# An antibody Fv against bacterial S-adenosylmethionine decarboxylase proenzyme

The starting design is an antibody Fv that lies across a helical patch and a neighbouring strand of bacterial S-adenosylmethionine decarboxylase proenzyme. All structures and binding effects described here are computed, not measured, and may be mistaken.

Target sequence: MAKKFLGIHVIAELHGCNPEILNNPELITQILLKAAKDAKVTVVDYITKKFEPQGVSAVVVISESHITIHTWPEIEYAALDFYTCGEEDPEKAVREIAKDLGTREMTIFKATRGNINKIKKILKQKRENGEDGKNETRAKQIQVLL

Starting design: VH: QVQLVQSGAEVKKPGSSVKVSCKASGGNIILQPISWVRQAPGQGLEWMGWILHLLDLDNYAQKFQGRVIITADESSNTAYMELNSLKSEDTAVYYCAKAGGIPDDDGEFVFLVGIGIWGQGTMVTVSS VL: DIVLTQTPLSLPVSLGDQASISCRSSQSLQSILGNNYLHWYLQKPGQSPKLLIYKVSNRASGVPDRFSGSGSGTDFTLKISRVEAEDLGVYFCSQSRFDMPYTFGAGTKLELK

This is the structural model for those sequences.
């Protein structure tokens, strides 16, 4: 099928997670790095921050994408998101992370980002509104956007 | 803080195996990456591999692939390194170690993807 | 594997001297975000190694300010501004790139002349 979007963003509510894991910044980092490796994405770097009295925030930077997590060990909750460019759906990797955290209940929200048809319509309207010829070389080919 | 206490010195014959233990206090060993590093007498440090037991993750230095098995046991809070087919060149002090985190002045918690805290070492002597 | 080459392998000093130890990496230790995953350890006689400097220039807890580290990419330096007796021992550089096996330099023995 023709490409319909620029990326997929999976957002997950993770409930009933193991609080010892959620409060362990080293383990949180390794869980995200493992998920990135299993998803066959290239990790660029990471940042992990531990909060007082508890809680962890981590970001794994991936070529053109990311994984982020914020944890609340005291309520056994984690907020997770995994954004990928392209058509690879990160949902499997998100479910792997949830398993490694000991998650008992999860809600997943999935969004496509960069709707190609809408981008094409916006660029086409820009040409028709009197920017023909002058702006055509700057934005004429949808392939530049991909 | 986590402390790592290792088993005592061992004398082994070539071709046999050794299993060194590393007991953690102040933390749960299956939740921490545990590295094993050795040091032959008068020589430098040689990283052997690591395990993160909870995630079934391991990574071994190519030199030791196939001869070393690193494991952990939750009930005893102990990691193990087993080295098989011992040679005289395996005579060394064997250390277990874990990554240590250090908060910086900017409030960012710096993790060492690496080694921060070491056990006391276990001498393994391989002689005929 | 990343090879770390330390120079010198032996560094005889008098107390109060400045000391300088080099570590060269076969591959860049710098991430795209500019972090360099190069660390320094001190092993005193009869002891296990202890972390001295992490990520090039950050002193571990309790490490005096006479120790400083510098460098980026493939070339790194540890300096001791005024050597004290407690500083004697073997210094190792180490790398911990998250996508590579960990490795160590061969060590630099800091010893009295």
């Amino acid at each position: 099928m023709a490409k319909k979007f620029l990326g997929i963003h999976v957002i997950a509510e993770l409930h009933g997670c193991n609080p010892e894991i959620l409060n362990n910044p080293e383990l949180i980092t390794q869980i995200l790095l493992k998920a990135a490796k299993d998803a066959k994405v290239t990790v660029v770097d990471y940042i992990t921050k531990k909060f007082e009295p508890q809680g962890v925030s981590a970001v794994v930077v991936i070529s053109e994408s990311h994984i982020t997590i914020h944890t609340w060990p005291e309520i056994e909750y984690a907020a997770l998101d995994f954004y990928t460019c392209g058509e690879e759906d990160p949902e499997k990797a998100v479910r792997e992370i949830a398993k490694d955290l000991g998650t008992r209940e999860m809600t997943i929200f999935k969004a496509t980002r960069g709707n190609i048809n809408k981008i094409k319509k916006i660029l086409k309207q820009k040409r028709e509104n009197g920017e023909d010829g002058k702006n055509e070389t700057r934005a004429k080919q949808i392939q530049v956007l991909l | 803080q986590v402390q790592l206490v290792q088993s005592g010195a061992e004398v082994k014959k070539p071709g046999s195996s050794v299993k060194v233990s590393c007991k953690a206090s102040g933390g749960n060993i299956i939740l921490q990456p545990i590295s094993w590093v050795r040091q032959a007498p008068g020589q430098g440090l040689e990283w052997m591999g690591w395990i993160l037991h909870l995630l079934d993750l391991d990574n071994y230095a190519q030199k030791f692939q196939g001869r070393v098995i690193i494991t952990a046991d939750e009930s005893s809070n102990t990691a193990y390194m087993e080295l098989n087919s011992l040679k005289s060149e395996d005579t060394a002090v064997y250390y277990c170690a874990k990554a240590g985190g250090i908060p910086d002045d900017d409030g960012e918690f710096v993790f060492l993807v690496g080694i921060g805290i070491w056990g006391q070492g276990t001498m393994v002597t391989v002689s005929s | 594997d990343i090879v770390l080459t330390q120079t010198p392998l032996s560094l005889p000093v008098s107390l109060g001297d400045q000391a300088s130890i080099s570590c060269r990496s076969s591959q860049s230790l710098q991430s795209i975000l500019g972090n360099n995953y190069l660390h320094w350890y001190l092993q005193k006689p009869g002891q296990s190694p202890k972390l001295l400097i992490y990520k090039v220039s950050n002193r571990a807890s309790g490490v005096p300010d006479r120790f400083s580290g510098s460098g980026s990419g493939t070339d790194f330096t540890l300096k001791i501004s005024r050597v004290e007796a407690e500083d004697l021992g073997v210094y190792f550089c180490s790398q911990s790139r998250f996508d590579m096996p960990y490795t160590f330099g061969a060590g630099t023995k800091l010893e009295l002349k």

Binder residues are marked HC (heavy chain) or LC (light chain), and unmarked residues belong to the target. Numbering is sequential along each chain and follows no antibody scheme.

The heavy chain covers the helices: HC L31 meets E20 and L27, while HC L52, HC L54, HC L55 and HC L57 in CDR-H2 spread over I21, L27, Q30, I31, K34 and D100. CDR-H3 reaches P25, E26, I47 and K49. The light chain holds the stretch from V43 to Y46, where LC S31, LC N35 and LC Y37 hydrogen-bond to D45. Each mutant is built on and compared with the reference, the best design so far.

## CDR-H3 and CDR-L1 along the strand

The first mutant is HC F109D/LC L33H. The original phenylalanine rests against P25 and K49, and the leucine against D45. Predicted binding is weaker. The mutant cannot be placed on the target with confidence, so its contacts are unknown, though the loss of nonpolar surface at either site is a plausible cause.

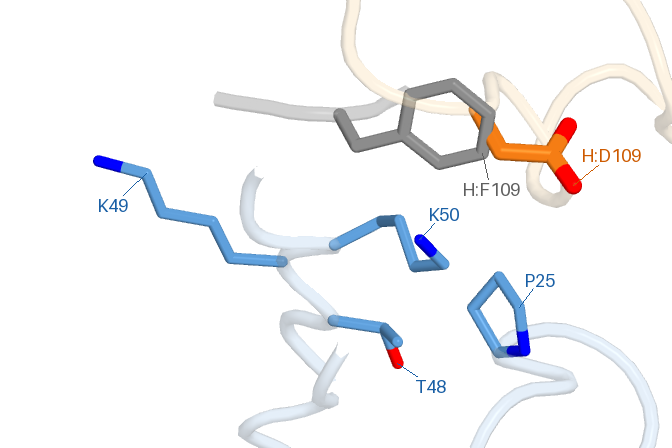
HC F109D laid onto the earlier design's pose near P25, T48, K49 and K50, with the old side chain gray, the new one orange and target residues blue. In every panel, a dashed line is a polar contact in that particular model; the text follows the consensus of the predictions, so the two can differ.

HC F109W/LC S31Q enlarges the same ring and replaces a serine bonded to D45. The pair is predicted to be neutral and is not kept. Tryptophan touches P25 and hydrogen-bonds to E26, whereas glutamine meets D45 without the serine's bond. New backbone bonds to K34 and D45 appear, but HC L31 leaves E20 and L27, so gains and losses may cancel.

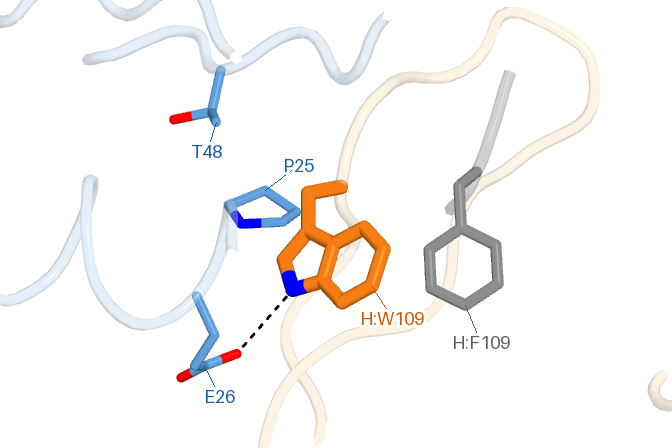
HC F109W beside P25, E26 and T48, with the old binder laid onto the new pose.

LC S31T adds a methyl group to that serine at D45. Predicted affinity is much higher, and this mutant becomes the reference. Threonine keeps the hydrogen bond, while HC K98 gains a salt bridge to E26, HC I102 reaches K50 and HC F111 reaches L33. The branched side chain may steady CDR-L1 and reseat the Fv, although its own contacts do not explain so large a gain.

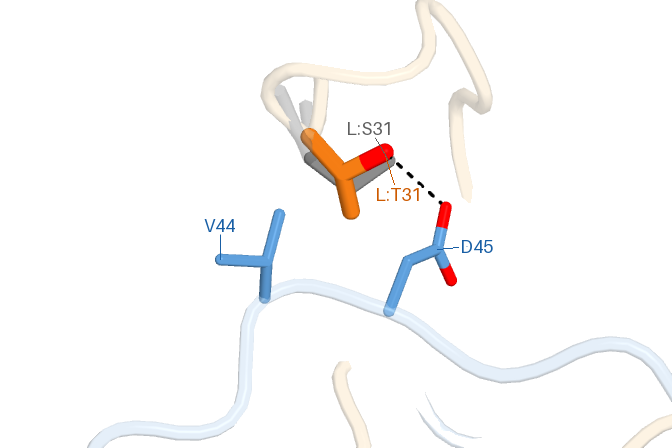
LC S31T with target residues V44 and D45.

In the new reference, HC F109 lies against P25, E26 and T48, pairing its backbone with that of T48, and LC T31 bonds to D45. Changing both, in HC F109K/LC T31Y, is predicted to be strongly deleterious. Lysine finds no lasting partner, and tyrosine touches V44 and D45 without the hydrogen bond. CDR-H3 also loses backbone bonds to K49 and K50, which suggests that it lifts from the strand.

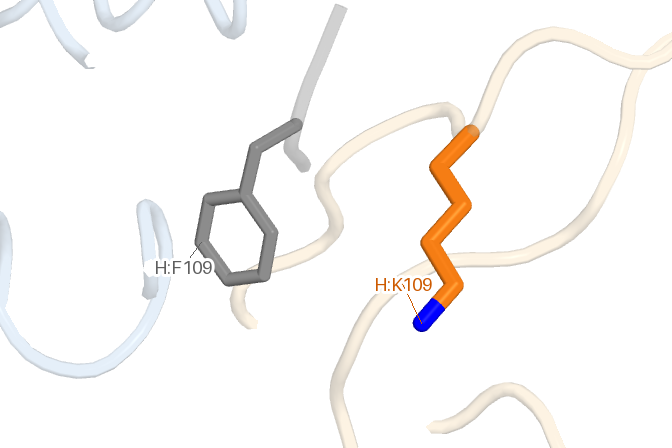
HC F109K, with the old binder laid onto the new pose and no target residue near enough to draw.

HC I102Y/HC F109Y replaces the isoleucine on K50 and the phenylalanine between P25 and T48. This mutant is expected to be a much weaker binder. HC Y102 makes no persistent contact, HC Y109 lies against P25 and K50, and the E26 salt bridge disappears. The larger side chains probably disturb the fit of the loop.

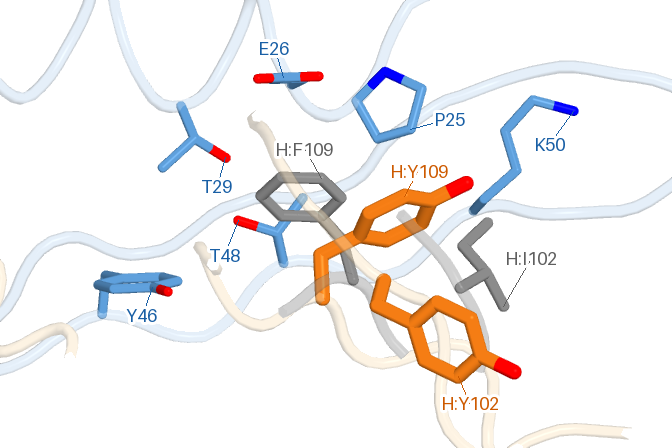
HC I102Y/HC F109Y among P25, E26, T29, Y46, T48 and K50.

## Around Q30, E26 and D45

HC W50L/LC Y37M removes a tryptophan that grazes Q30 and a tyrosine that bonds to D45 and leans on Y46. Predicted affinity is far lower, and no reliable binding geometry emerges. Methionine cannot supply the tyrosine's hydroxyl, and either ring may also support the surrounding loops, but the two effects cannot be separated.

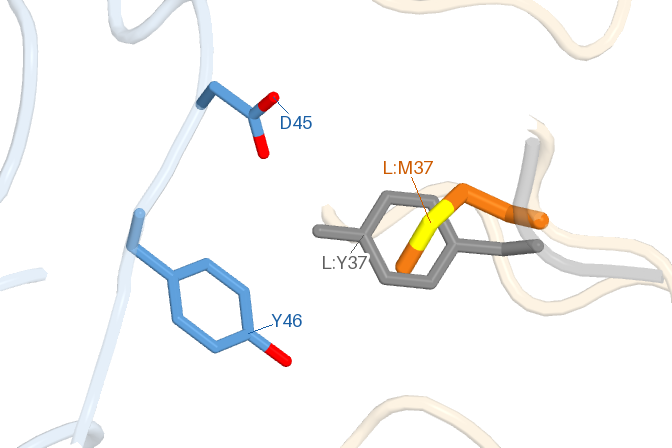
LC Y37M with D45 and Y46.

HC G100S/HC F109Y gives a side chain to a glycine at the edge of E26 and a hydroxyl to the ring on P25, E26 and T48. The mutant is predicted to bind far worse. Serine remains marginal to E26, and tyrosine moves to I47 and K49. HC V110 now pairs with the T48 backbone while the bonds to K49 and K50 vanish, as though the loop has slipped along the strand.

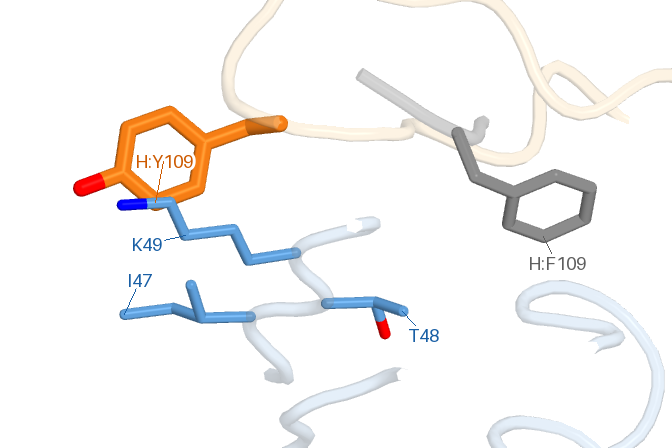
HC F109Y near I47, T48 and K49, with the old binder laid onto the new pose.

LC L33F enlarges a leucine that contacts D45 and V61. Predicted binding is much weaker. The phenylalanine extends to Y46 and I47 and gains a backbone bond to D45, yet the heavy chain loses the E26 salt bridge, HC I102 on K50 and HC F111 on L33. A closer local fit apparently comes at the expense of the other chain.

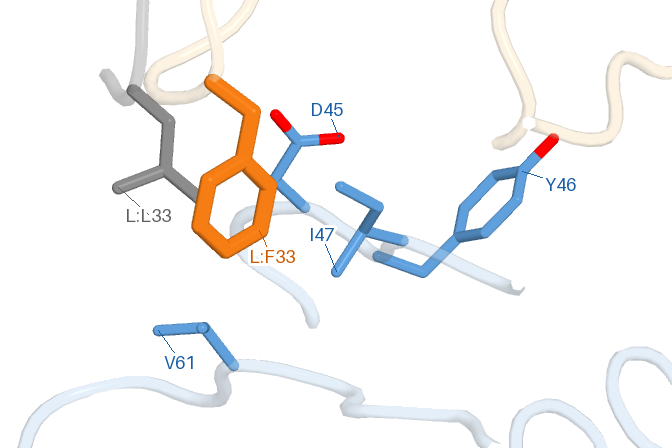
LC L33F against D45, Y46, I47 and V61.

## The K49 and K50 edge and the helical patch

HC I102D places an acid where isoleucine touches K50. The substitution is predicted to be strongly deleterious. Despite the nearby positive charge, aspartate forms no stable contact, and HC F111 loses L33. The isoleucine probably uses the hydrocarbon stem of the lysine, a surface poorly suited to a short carboxylate.

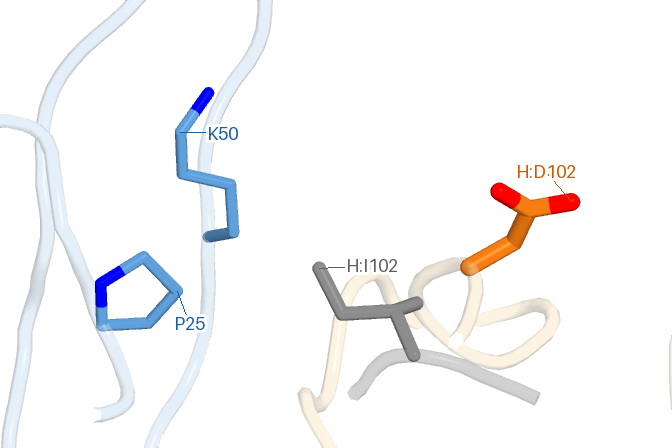
HC I102D with P25 and K50.

HC L54F/HC D106N changes a leucine on I21 and L27 and an aspartate that holds K49 through a salt bridge and a backbone hydrogen bond. Predicted binding is stronger, and both substitutions join LC S31T in the reference. Phenylalanine contacts I21, HC L55 takes up L27, and asparagine keeps the backbone bond without the salt bridge. Better coverage of the helical patch or a lower cost of shedding water could be responsible, but neither substitution is tested alone.

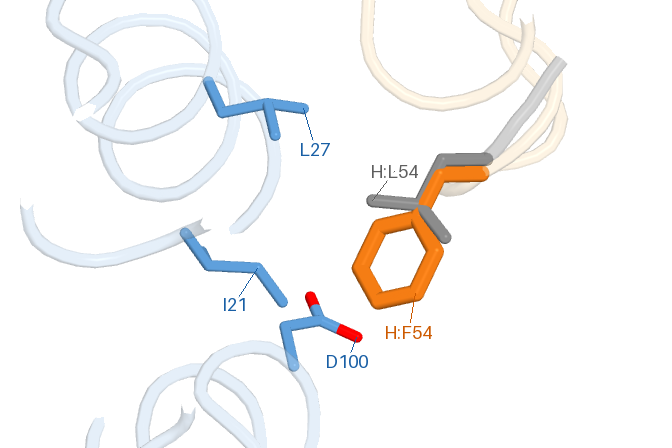
HC L54F near I21, L27 and D100.

## The surface between P25 and Y46

HC F109Y/HC F111K alters neighbouring rings. HC F109 now touches P25, E26, Y46 and T48, while HC F111 sits among E26, T29, Q30, L33 and Y46, with a backbone bond to Y46. Predicted affinity is lower. Tyrosine preserves the T48 pairing but loses Y46, and lysine retains only Y46. A flexible, charged side chain seems a poor filler for the space between helix and strand.

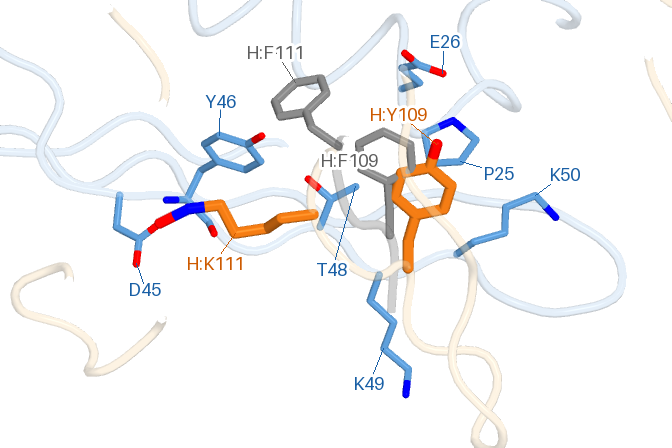
HC F109Y/HC F111K with P25, E26, D45, Y46, T48, K49 and K50.

HC F109Y alone isolates the addition of a hydroxyl to the ring between P25 and T48. This mutant is predicted to bind worse. The tyrosine only brushes T48, K49 and K50, and both HC I102 and HC G107 release K50. The site may accommodate the hydroxyl poorly, and the preceding result cannot be assigned to the lysine alone.

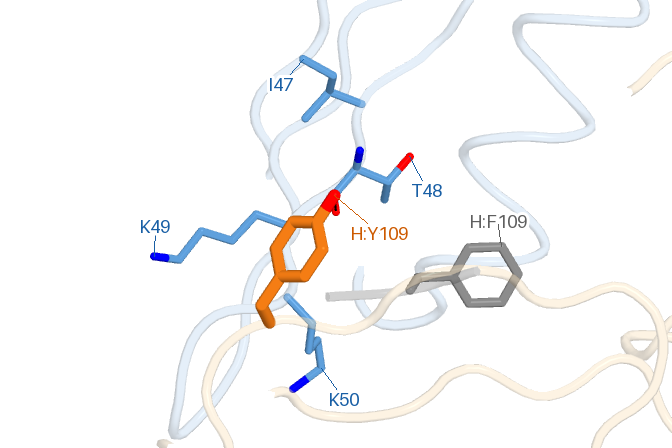
HC F109Y beside I47, T48, K49 and K50, with the old binder laid onto the new pose.

HC G101Y/HC F111K replaces a glycine with no regular target contact and the ring that spans the helix and Y46. Predicted binding is far weaker. Tyrosine reaches P25 and K50 and forms a backbone bond to E26, but lysine only skims Q30 and Y46, and HC I102 leaves K50. The new contacts apparently cannot make up for those lost.

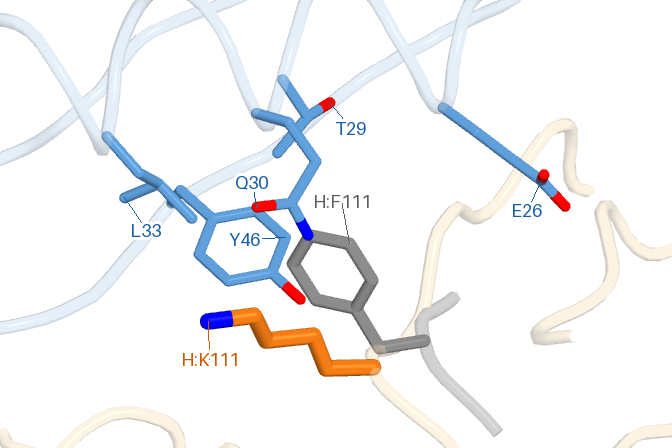
HC F111K with E26, T29, Q30, L33 and Y46.

LC F98R exchanges the CDR-L3 ring that lies along V43, V44, D45 and Y46. The result is expected to be a much weaker binder. Arginine keeps only glancing contact with V43 and Y46, and CDR-H3 loses its backbone bonds to K49 and K50. The flat, nonpolar ring probably helps position the whole Fv along the strand.

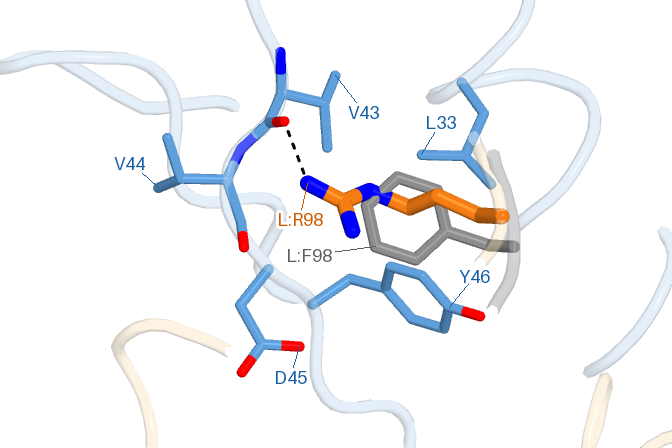
LC F98R near L33, V43, V44, D45 and Y46.

## Loop positions facing E26, D45 and Y46

HC G100A adds only a methyl group to the glycine bordering E26. Predicted affinity is much lower. Alanine remains peripheral to E26, but HC I102, HC N106 and HC G107 lose their holds on K49 and K50. As with the serine mutant, this suggests that the loop needs the small size or backbone freedom of glycine here.

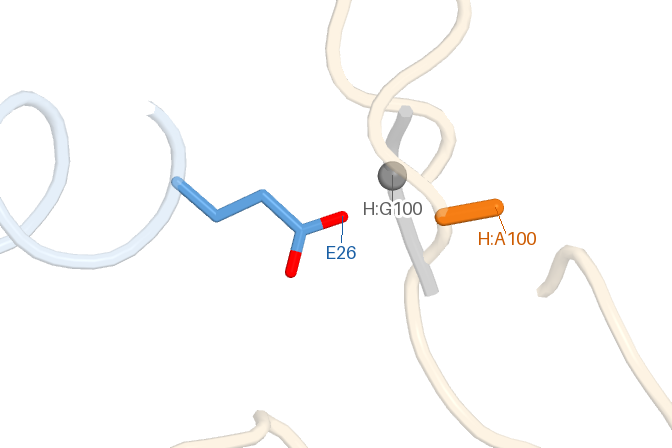
HC G100A beside E26.

LC N35D/LC Y37F changes side chains that both hydrogen-bond to D45, the tyrosine also touching Y46. The pair is predicted to be strongly deleterious, and the complex cannot be modelled with confidence. The likely explanation is that both donors disappear while a negative charge arrives beside the target's carboxylate.

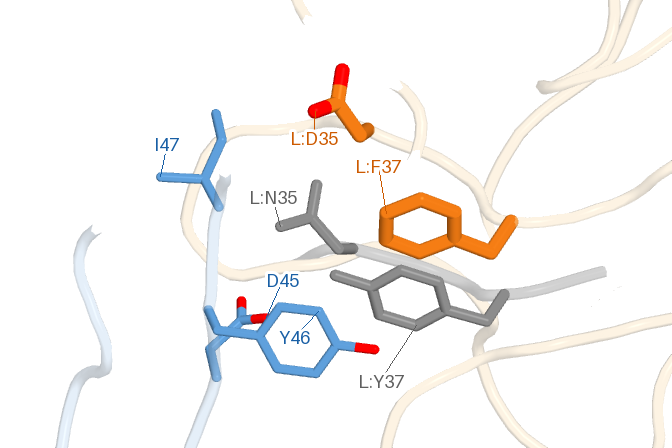
LC N35D/LC Y37F with D45, Y46 and I47.

HC V110R/HC F111K puts positive charges in place of a valine that scarcely meets Y46 and the ring between Y46 and the helix. The mutant is predicted to bind far worse. Arginine only grazes Y46 and T48, lysine touches just Y46, and HC I102 and HC N106 lose their contacts with K50 and K49, respectively. Loss of the ring probably contributes, although the arginine may also distort the loop.

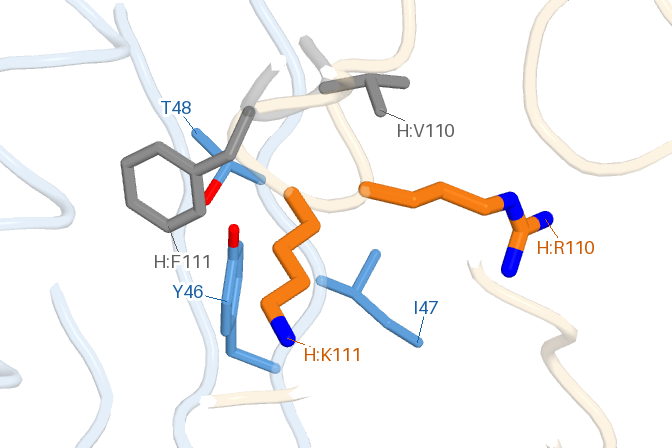
HC V110R/HC F111K near Y46, I47 and T48, with the old binder laid onto the new pose.

## The interface as a whole

The best design is LC S31T/HC L54F/HC D106N. Its predicted binding is much stronger than that of the starting design, and its interface is modelled with moderate confidence.

Final design: VH: QVQLVQSGAEVKKPGSSVKVSCKASGGNIILQPISWVRQAPGQGLEWMGWILHFLDLDNYAQKFQGRVIITADESSNTAYMELNSLKSEDTAVYYCAKAGGIPDDNGEFVFLVGIGIWGQGTMVTVSS VL: DIVLTQTPLSLPVSLGDQASISCRSSQSLQTILGNNYLHWYLQKPGQSPKLLIYKVSNRASGVPDRFSGSGSGTDFTLKISRVEAEDLGVYFCSQSRFDMPYTFGAGTKLELK

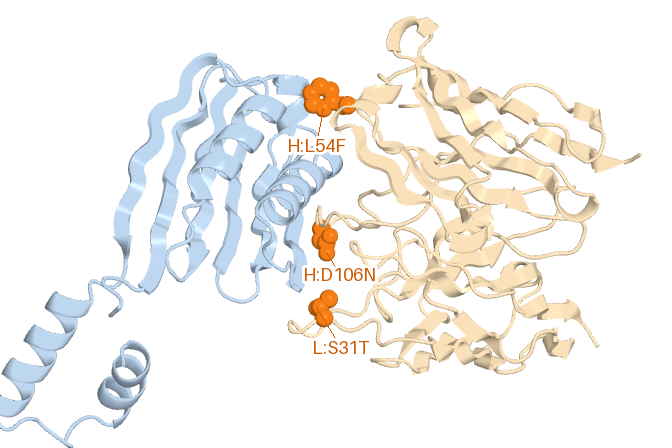
The final complex, with the target pale blue, the binder pale orange and the side chains that differ from the start as orange spheres.

Along the strand, the predictions favor neutral hydrogen-bond donors around D45, supplied by LC T31, LC N35 and LC Y37. The threonine is the only substitution shown to improve predicted binding on its own. Beside these donors, the models prefer the aromatic LC F98 over V43 to Y46, and the moderate bulk of LC L33 to a ring.

In CDR-H3, they favor nonpolar rings at HC F109 and HC F111, an aliphatic HC I102 against K50, and HC G100, in a loop whose backbone bonds to T48, K49 and K50. Tryptophan appears tolerable in place of HC F109 in one paired mutant, and the case for HC F111 rests on its contacts and on paired substitutions. A hydrophobic CDR-H2 suits I21, L27 and I31, with HC F54 and the neutral HC N106 favored together.

The predictions argue against charges in place of the hydrophobic contacts, against removing donors from D45, and against added bulk that gains local contacts while dislodging CDR-H3 from K49 and K50.